Mutational analysis of an antibody Fv designed against a DUF4911 domain-containing protein

The target is a DUF4911 domain-containing protein from Bacteroidota.

Target sequence (residues cited without a prefix): MRLIEFKAVDKYENEYLIFINPEHIESIYTVTNKSRIAISLVSGNPVEVKHTLEEVMKKLSINVESTDYKRTDKEH

Starting Fv (heavy chain H: and light chain L:, each numbered sequentially): VH: EVQLVESGGGLVQPGRSLTLSCGASGFTVGNSSMHWVRQAPGKGLEWVSGIKHGGSSKGYADSVKGRFIISRDNAKNSLYLHMRSLTAEDTALYYCAKIHFSLEIIIFKLHYWGQGTLVTVSS VL: QSVLTQPPSVSAAPGQKVAISCSGSTSTIGNRNVSWYQQFPGTAPKLLLYDNFRRPSGIPDRFSGSKSGTSATLGITGLQTGDEAVYFCSTRQLPPARYLFGGGTKLTVL

Structure prediction before any mutation:
């Protein structure tokens, strides 16, 4: 079992550390109108983390170049 | 765009072997969690096998464990299901499926599906 | 018999609403996020809802989901003839990671 450390925030903007089993992740999405990422787990409420999606994917060993859509050109 | 195309199905006799292929485009097979799901005619869906990104972890349904082997070939961007000791209970349409990865959302659910390849095990 | 139990069929008229249930246990539904799949005849399943109520891009908001106790519900409002399909609930189980599916519910639009 491999646990991955994330810097999370609560609803009052207090930071805390959380250790997540990547196998328990159900979805990862951008929080609307914020530059934060939510991680939905098999149980419990989603965890908001103070990482970019790219940083989260790197921590999970997910290659950014393997996303399911292609960038349209070099402006990215 | 993500596309998955299964092939290799057909009519086989009980006790024989068959290999199914899933050709993938729009993503790299080795970087995604890939799965086989089957559906017997007129029946529901049954998850058969999965292989995680990175390639080291494989899973099998109890009904196929020891008989089926999932594998992939990154050079051909393809997923395989090697089926041995087939029985009539293995008759089904076999789907290749994967989860969704985007720059906005990652969904660890079977989001993309192929059209399926039919395996009929009959004397 | 499926570990996740769904009614075999439901029916309703166009414009009406319908609810499709999915029953399980604490370990199969109560402590898990539920997904729903839509399957038209002769086609592959399509992810309709995930994480109990979330819609993938392109799914209209007349499809909704909820979970209470060990039961999940798919709701469809403003029913259309094009909604006639089989609907499956699903959960992901650990360890090891695997997917469970309900037996499916055939929706007939009369």
């Amino acid at each position: 079992m491999r646990l991955i450390e994330f810097k999370a925030v609560d609803k009052y903007e207090n930071e805390y550390l959380i250790f997540i089993n990547p196998e328990h992740i159900e979805s990862i999405y951008t929080v609307t109108n914020k530059s934060r990422i939510a991680i939905s787990l098999v149980s419990g409420n989603p965890v908001e983390v103070k990482h970019t999606l790219e940083e989260v994917m790197k921590k999970l060993s997910i290659n950014v170049e393997s996303t399911d859509y292609k960038r349209t050109d070099k402006e990215h | 765009e993500v596309q998955l195309v299964e092939s290799g199905g057909g009519l086989v006799q009980p006790g024989r072997s068959l290999t199914l292929s899933c050709g993938a485009s729009g993503f790299t097979v080795g970087n995604s969690s890939m799965h086989w799901v089957r559906q017997a005619p007129g029946k529901g869906l049954e998850w058969v096998s999965g292989i995680k990104h990175g390639g080291s972890s494989k899973g099998y349904a109890d009904s196929v464990k020891g008989r089926f082997i999932i594998s992939r070939d990154n050079a051909k961007n393809s997923l395989y299901l090697h089926m041995r000791s087939l029985t009539a209970e293995d008759t089904a349409l076999y789907y290749c499926a994967k989860i969704h990865f985007s720059l906005e959302i990652i969904i660890f659910k079977l989001h993309y599906w192929g059209q399926g390849t039919l395996v009929t095990v009959s004397s | 018999q499926s570990v996740l139990t769904q009614p075999p069929s439901v029916s309703a008229a166009p414009g009406q609403k319908v609810a499709i249930s999915c029953s399980g246990s604490t370990s199969t539904i109560g402590n898990r996020n539920v997904s729903w799949y839509q399957q038209f005849p002769g086609t592959a399943p399509k992810l309709l809802l995930y994480d109990n109520f979330r819609r993938p891009s392109g799914i209209p908001d007349r499809f909704s989901g909820s979970k209470s106790g060990t039961s999940a519900t798919l709701g469809i409002t403003g029913l259309q003839t094009g909604d006639e399909a089989v609907y499956f609930c699903s959960t992901r189980q650990l360890p090891p990671a695997r997917y469970l599916f309900g037996g499916g519910t055939k929706l007939t639009v009369l």

All structures and binding outcomes described here are computed predictions rather than measurements.

In the first round, for the binder carrying L:Asn33 to Asp, predicted association with the target is disfavored relative to the starting design, which serves as the reference. This CDR-L1 asparagine lies against Glu26 and hydrogen-bonds to Ser40 and the Leu41 backbone. The variant cannot be placed reliably, so its contacts are unknown, but a carboxylate beside Glu26 would plausibly be repelled. Asn is retained.

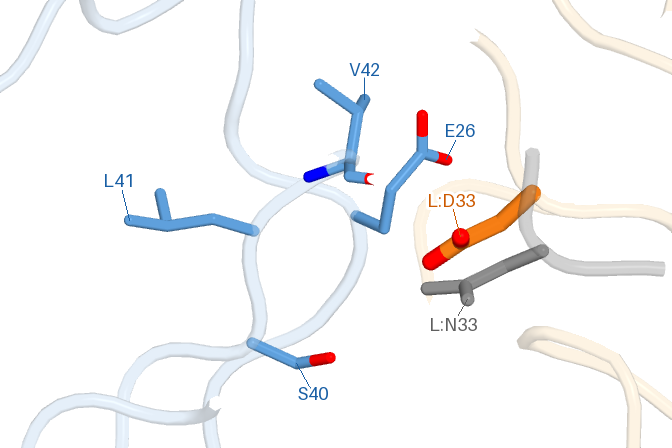
L:Asn33 to Asp near Glu26, Ser40, Leu41 and Val42, with the old side chain in gray, the new one in orange and target residues in blue. Dashes in these pictures mark polar contacts in a single prediction; some don't hold up in repeat predictions, and the text doesn't count them.

In round two, H:Thr28 to His with H:Phe101 to Leu is predicted to improve binding. In CDR-H3, Phe101 rests on Ile62 and forms backbone hydrogen bonds with Asp68. Leu101 keeps Ile62, adds Val64 and Tyr69, and moves its hydrogen bonding to Tyr69. In CDR-H1, His28 grazes Thr67 and Asp68, where Thr made no lasting contact. The smaller, flexible leucine may fit this patch better, although the two effects cannot be separated. The variant becomes the reference.

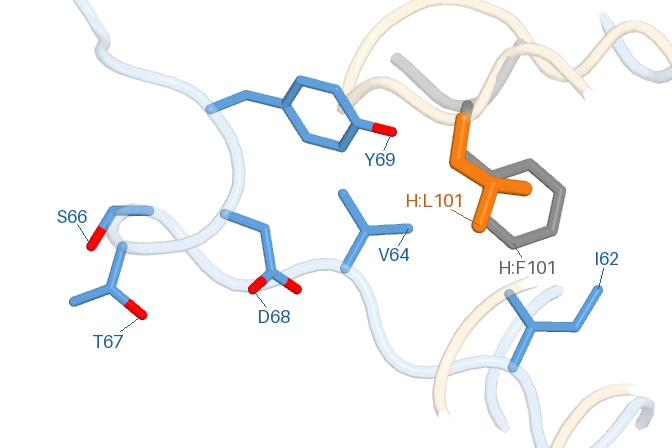
H:Phe101 to Leu, shown with Ile62, Val64 and Ser66 through Tyr69.

Round three combines H:Ser102 to Thr, H:Leu103 to Arg, H:Lys109 to Gln and L:Asn31 to Ser, a set that tends to leave predicted binding alone. The side chain at H:103 moves from Val64 and Arg71 to Thr67, and H:109 loses its salt bridge to Glu26. Contacts at H:102 and L:31 remain marginal. Elsewhere, H:Lys98 gains a salt bridge to Asp68 while H:Lys52 loses one to Glu23, so gains and losses may cancel. None of these mutations is kept.

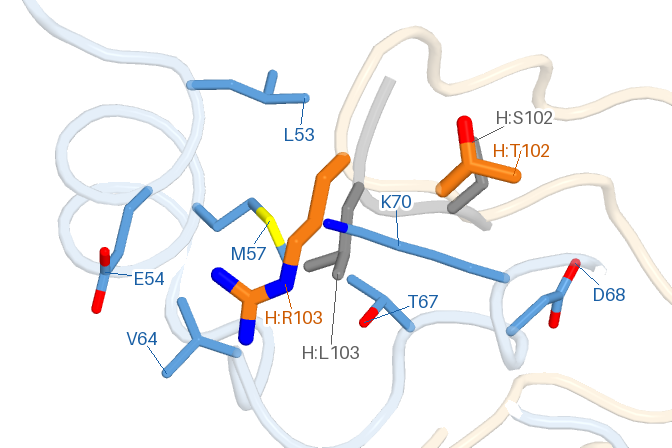
H:Leu103 to Arg and H:Ser102 to Thr, with target residues including Leu53, Val64, Thr67 and Asp68.

With the reference as the baseline, H:Leu101 to Trp plus L:Asp51 to Lys in round four sharply lowers predicted affinity. No dependable binding mode emerges. Tryptophan may be too large for the site by Ile62. Lysine in CDR-L2 might seem a good partner for nearby Glu26, but it removes the Asp51 carboxylate that hydrogen-bonds to Ser27 and Ser40. Either mutation could be responsible, and both are dropped.

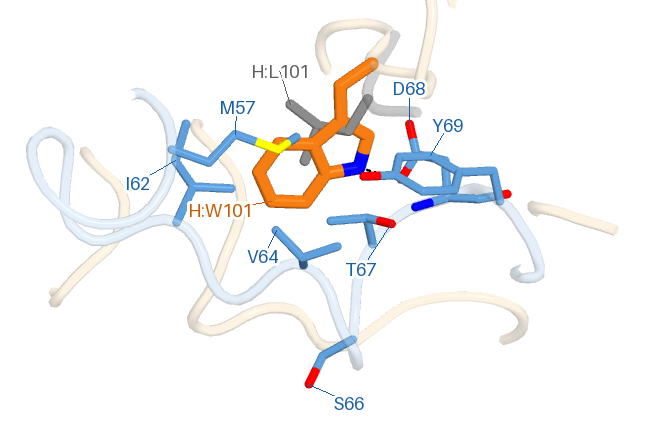
H:Leu101 to Trp, with target residues including Met57, Ile62, Val64 and Tyr69.

Round five compares H:Ser32 to Asn, H:His100 to Leu, H:Lys109 to Arg and L:Asn33 to His with the reference, and predicted binding is stronger. H:Asn32 and H:Leu100 replace residues without steady contacts, the former hydrogen-bonding to the Ser66 backbone and the latter brushing Asp68. H:Arg109 preserves the Glu26 salt bridge. L:His33 gives up the Ser40 hydrogen bond but keeps Glu26 and Leu41 and extends to Val42. Its ring offers packing and hydrogen bonding without the negative charge of Asp, which may suit this site. The four mutations share the credit and enter the reference together.

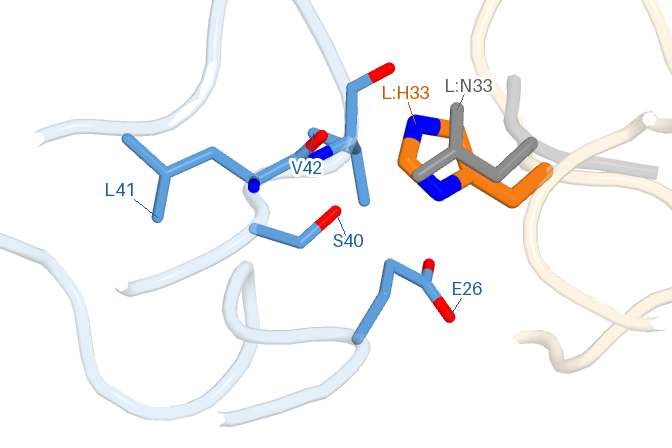
L:Asn33 to His, shown with Glu26, Ser40, Leu41 and Val42.

In round six, H:Leu100 to Asn with H:Leu101 to Tyr makes for a much worse predicted binder. In the current reference, Leu100 only skims Asp68, while Leu101 sits against Ile62, Ser66 and Thr67 and pairs its backbone with Asp68. The variant's placement is too uncertain to interpret. A bulky ring with a hydroxyl may fit poorly at H:101, though Asn100 could also contribute. Both leucines stay.

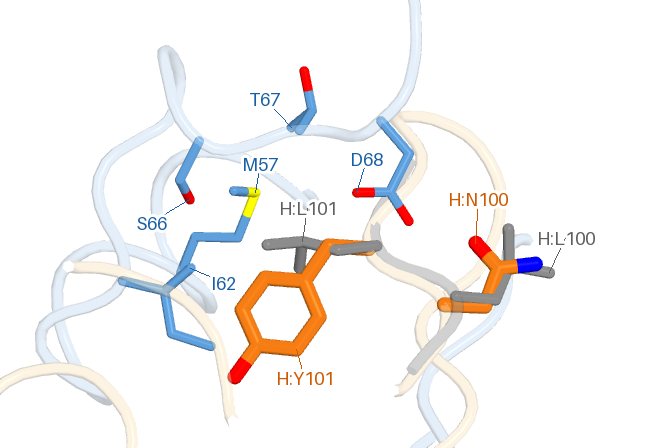
H:Leu101 to Tyr and H:Leu100 to Asn, shown with Met57, Ile62 and Ser66 through Asp68.

For the round seven binder, carrying L:Leu94 to Thr, modelled association is favored over the reference. The CDR-L3 leucine only packs against Glu23. Threonine keeps that contact and adds a hydrogen bond, and neighboring L:Pro95 now meets Glu23 too. A small hydroxyl side chain appears to complement this acidic residue better than a hydrocarbon does. This gain traces to a single mutation, which is carried forward.

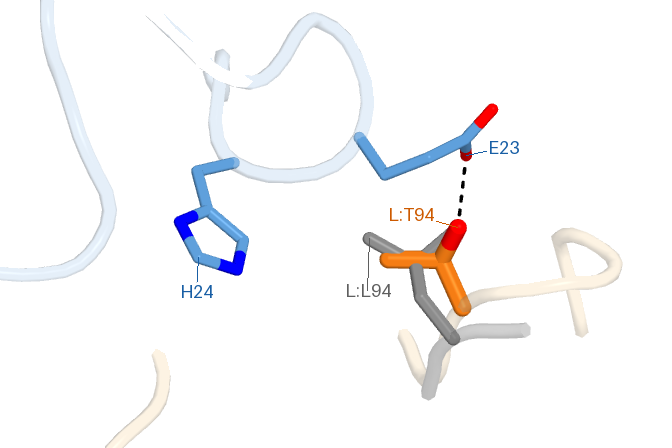
L:Leu94 to Thr beside Glu23 and His24.

In round eight, H:Leu101 to Glu with L:Asp51 to Gln is expected to impair binding severely. The prediction does not settle on a complex. Glu101 would put a negative charge against hydrophobic Ile62 and close to Asp68. Gln51 removes a like charge near Glu26, but its longer side chain may not reproduce the hydrogen bonds to Ser27 and Ser40. The cause is unresolved, and the reference stands.

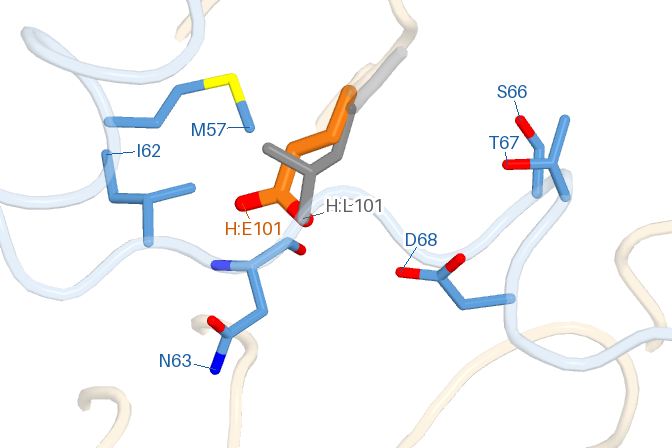
H:Leu101 to Glu, with target residues including Ile62, Asn63, Thr67 and Asp68.

Round nine pairs H:Leu101 to Pro with L:Tyr50 to Arg, a combination that tends to worsen predicted binding greatly. The variant has no trustworthy position on the target. Proline lacks a backbone NH and restricts the loop, which could disrupt the pairing with Asp68. Arginine replaces a framework aromatic ring that lies against Ser27. Either loss could matter, and neither mutation is adopted.

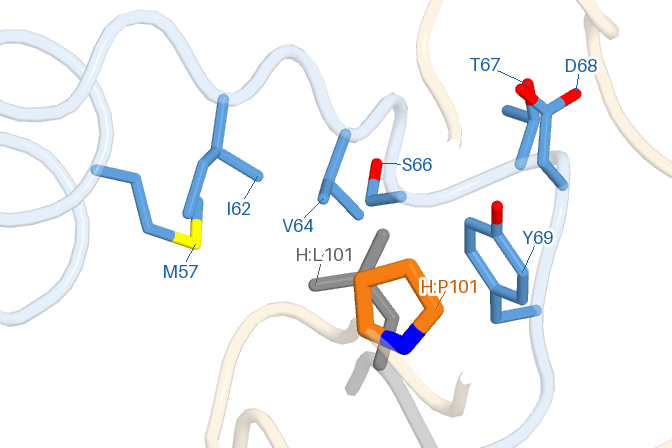
H:Leu101 to Pro, with target residues including Ile62, Ser66, Thr67 and Asp68.

Relative to the reference, H:Asn31 to Ser plus L:Arg32 to Phe in round ten lowers computed affinity by a wide margin. H:Asn31 contacts Asn63 and Ser66, with a backbone hydrogen bond to the latter, while L:Arg32 lies at the edge of contact with Glu23 and Val42. The variant's own contacts cannot be established. Serine may be too short, or the loss of positive charge near Glu23 may be costly. Both mutations are discarded.

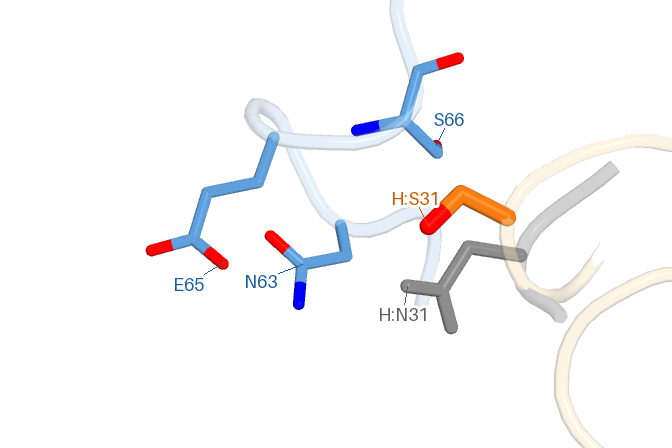
H:Asn31 to Ser near Asn63, Glu65 and Ser66, with the variant superimposed on the reference pose.

Round eleven sets H:Gly30 to Asn and H:Ser102 to Thr against the reference, and computed binding is stronger. Asn30 makes a backbone hydrogen bond with Ser66, where glycine had no stable contact, although H:Asn31 stops packing on that residue. Thr102 turns a glancing contact with Asp68 into packing, plausibly through its extra methyl group. Thr102 was also part of the neutral set in round three, so its own contribution is uncertain. Both mutations join the reference.

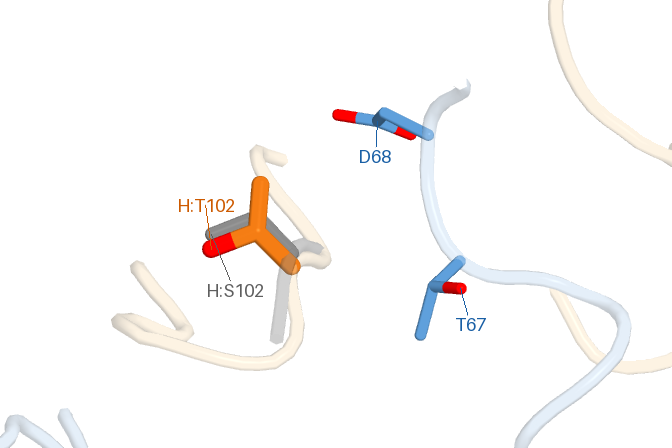
H:Ser102 to Thr beside Thr67 and Asp68.

In round twelve, H:His111 to Tyr makes for an essentially unchanged binder in the prediction. Neither side chain at this position near the end of CDR-H3 engages the target, which is consistent with the result. A hydrogen bond from L:His33 to the Val42 backbone appears without evident benefit. His111 is retained.

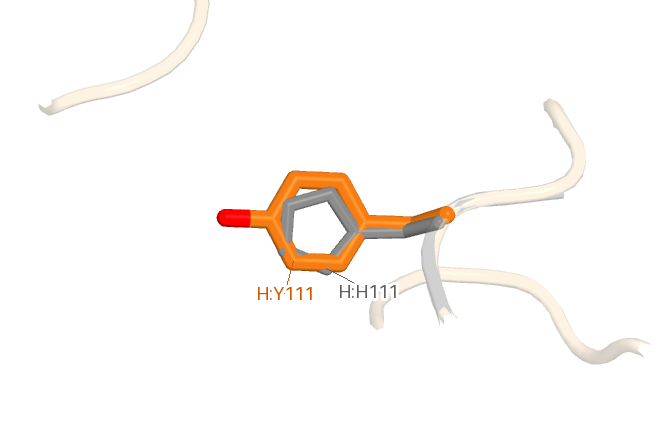
H:His111 to Tyr, with no target residue close enough to be drawn.

For the round thirteen binder, carrying H:Phe108 to Ser, predicted association is strongly disfavored relative to the reference. Phe108 packs against Ile25 and Glu26 and pairs its backbone with Glu26. Serine keeps the pairing and adds hydrogen bonds to the backbone of both residues, but no longer packs against Ile25. The binder shifts, and its heavy-chain contacts through H:Val2, H:Gly26 and H:Asn30 with the Ser66 to Tyr69 segment are lost. The large hydrophobic ring thus appears to seat the Fv in a way that added hydrogen bonds cannot replace. Phe108 stays.

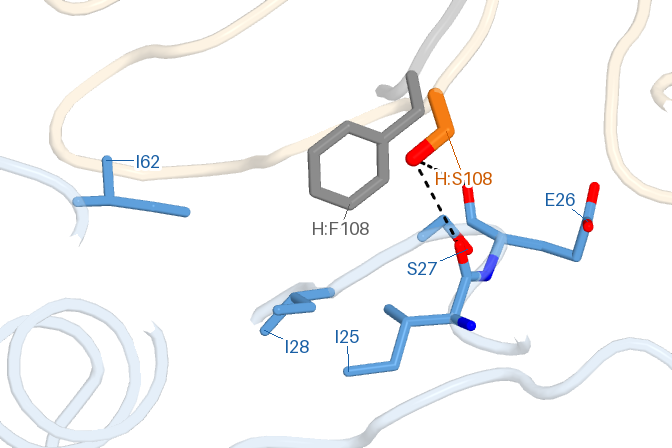
H:Phe108 to Ser, shown with Ile25 through Ile28 and Ile62.

In round fourteen, H:Leu100 to Ala with H:Arg109 to Asn is predicted to impair binding. Position 100 stays in slight contact with Asp68, but Asn109 loses the Glu26 salt bridge, and the backbone pairing of H:Phe108 with Glu26 also disappears. L:Arg32 and L:Arg92 form salt bridges to Glu26 instead. The set containing Gln109 in round three was neutral, so charge loss alone may not explain the decline; the lost pairing or the smaller Ala100 may contribute. The reference is unchanged.

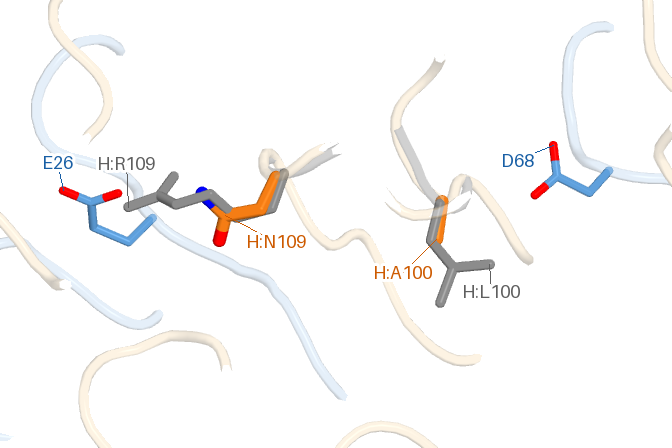
H:Leu100 to Ala and H:Arg109 to Asn, shown with Glu26 and Asp68.

Round fifteen introduces L:Thr28 to Asn and L:Asn31 to Gly, a pair that tends to improve predicted binding. Their own contacts do not explain this, since L:28 stays clear of the target and L:31 only grazes Val42, as before. Their neighbors do change: L:Arg32 hydrogen-bonds to the Glu23 backbone and packs against Val42, and L:His33 gains a backbone hydrogen bond with Glu26. The mutations may let CDR-L1 adopt a better-fitting shape. Both are carried forward.

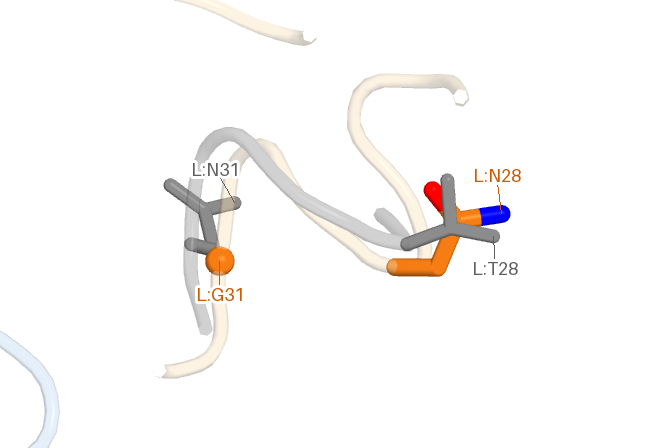
L:Asn31 to Gly and L:Thr28 to Asn, with no target residue close enough to be drawn.

With the reference as the baseline, H:Gly55 to Ser plus H:Ser56 to Asn in round sixteen keeps predicted affinity about level. These CDR-H2 positions make no sustained target contact before or after mutation. Elsewhere, H:Asn31 gains a hydrogen bond to the Ser61 backbone while L:Thr94 loses one to the Glu23 backbone. The pair is not kept.

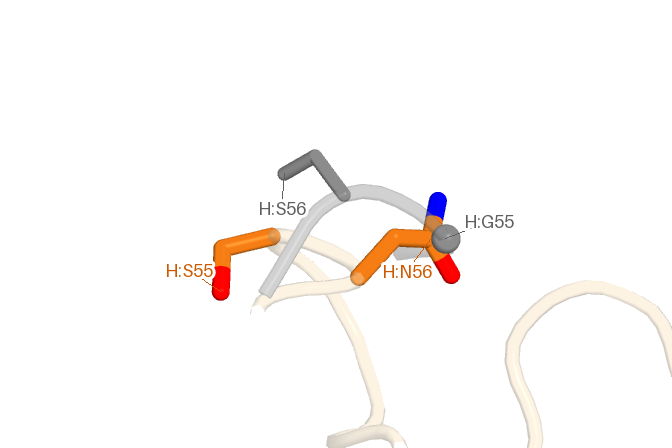
H:Gly55 to Ser and H:Ser56 to Asn, with the reference superimposed on the new pose and no target residue close enough to be drawn.

The best design overall is that of round fifteen, which has a confidently modelled interface and is predicted to bind far better than the starting Fv. It carries H:His28, H:Asn30, H:Asn32, H:Leu100, H:Leu101, H:Thr102, H:Arg109, L:Asn28, L:Gly31, L:His33 and L:Thr94.

Final Fv: VH: EVQLVESGGGLVQPGRSLTLSCGASGFHVNNNSMHWVRQAPGKGLEWVSGIKHGGSSKGYADSVKGRFIISRDNAKNSLYLHMRSLTAEDTALYYCAKILLTLEIIIFRLHYWGQGTLVTVSS VL: QSVLTQPPSVSAAPGQKVAISCSGSTSNIGGRHVSWYQQFPGTAPKLLLYDNFRRPSGIPDRFSGSKSGTSATLGITGLQTGDEAVYFCSTRQTPPARYLFGGGTKLTVL

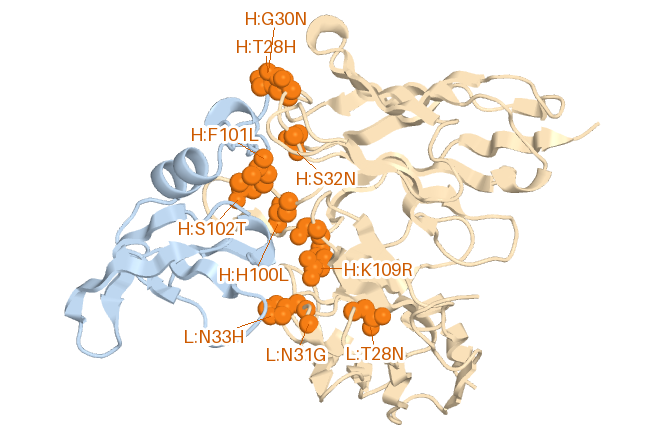
The whole final complex, with the target in pale blue, the binder in pale orange and side chains that differ from the start as orange spheres.

On this target, the predictions favor a CDR-H3 that pairs its backbone with the Glu26 to Thr30 strand through H:Glu104, H:Ile106 and H:Phe108. Hydrophobic side chains accompany this pairing, with H:Ile105 on Tyr29, H:Ile106 on Ile28 and Met57, and H:Phe108 on Ile25. Of these, only Phe108 is tested, and it appears to need its bulk. Along Ile62 to Tyr69, the favored arrangement is a medium-sized aliphatic leucine at H:101, supported by CDR-H1 asparagines that hydrogen-bond with Ser66.

The target's acidic residues are best matched in the models by positive or hydrogen-bonding partners: L:Thr94 and H:Lys52 at Glu23, H:Arg109 and L:His33 at Glu26, and H:Lys98 at Asp68. L:Asp51 is an exception worth keeping, since it hydrogen-bonds to Ser27 and Ser40 despite lying near Glu26.

The predictions most directly argue against Asp at L:33 and Ser at H:108. They also disfavor variants with Trp, Tyr, Glu or Pro at H:101, Lys or Gln at L:51, Arg at L:50, or Ser at H:31 with Phe at L:32, although each of these is seen only alongside another mutation. The substitutions tried away from the interface, at H:55, H:56 and H:111, offer no predicted gain.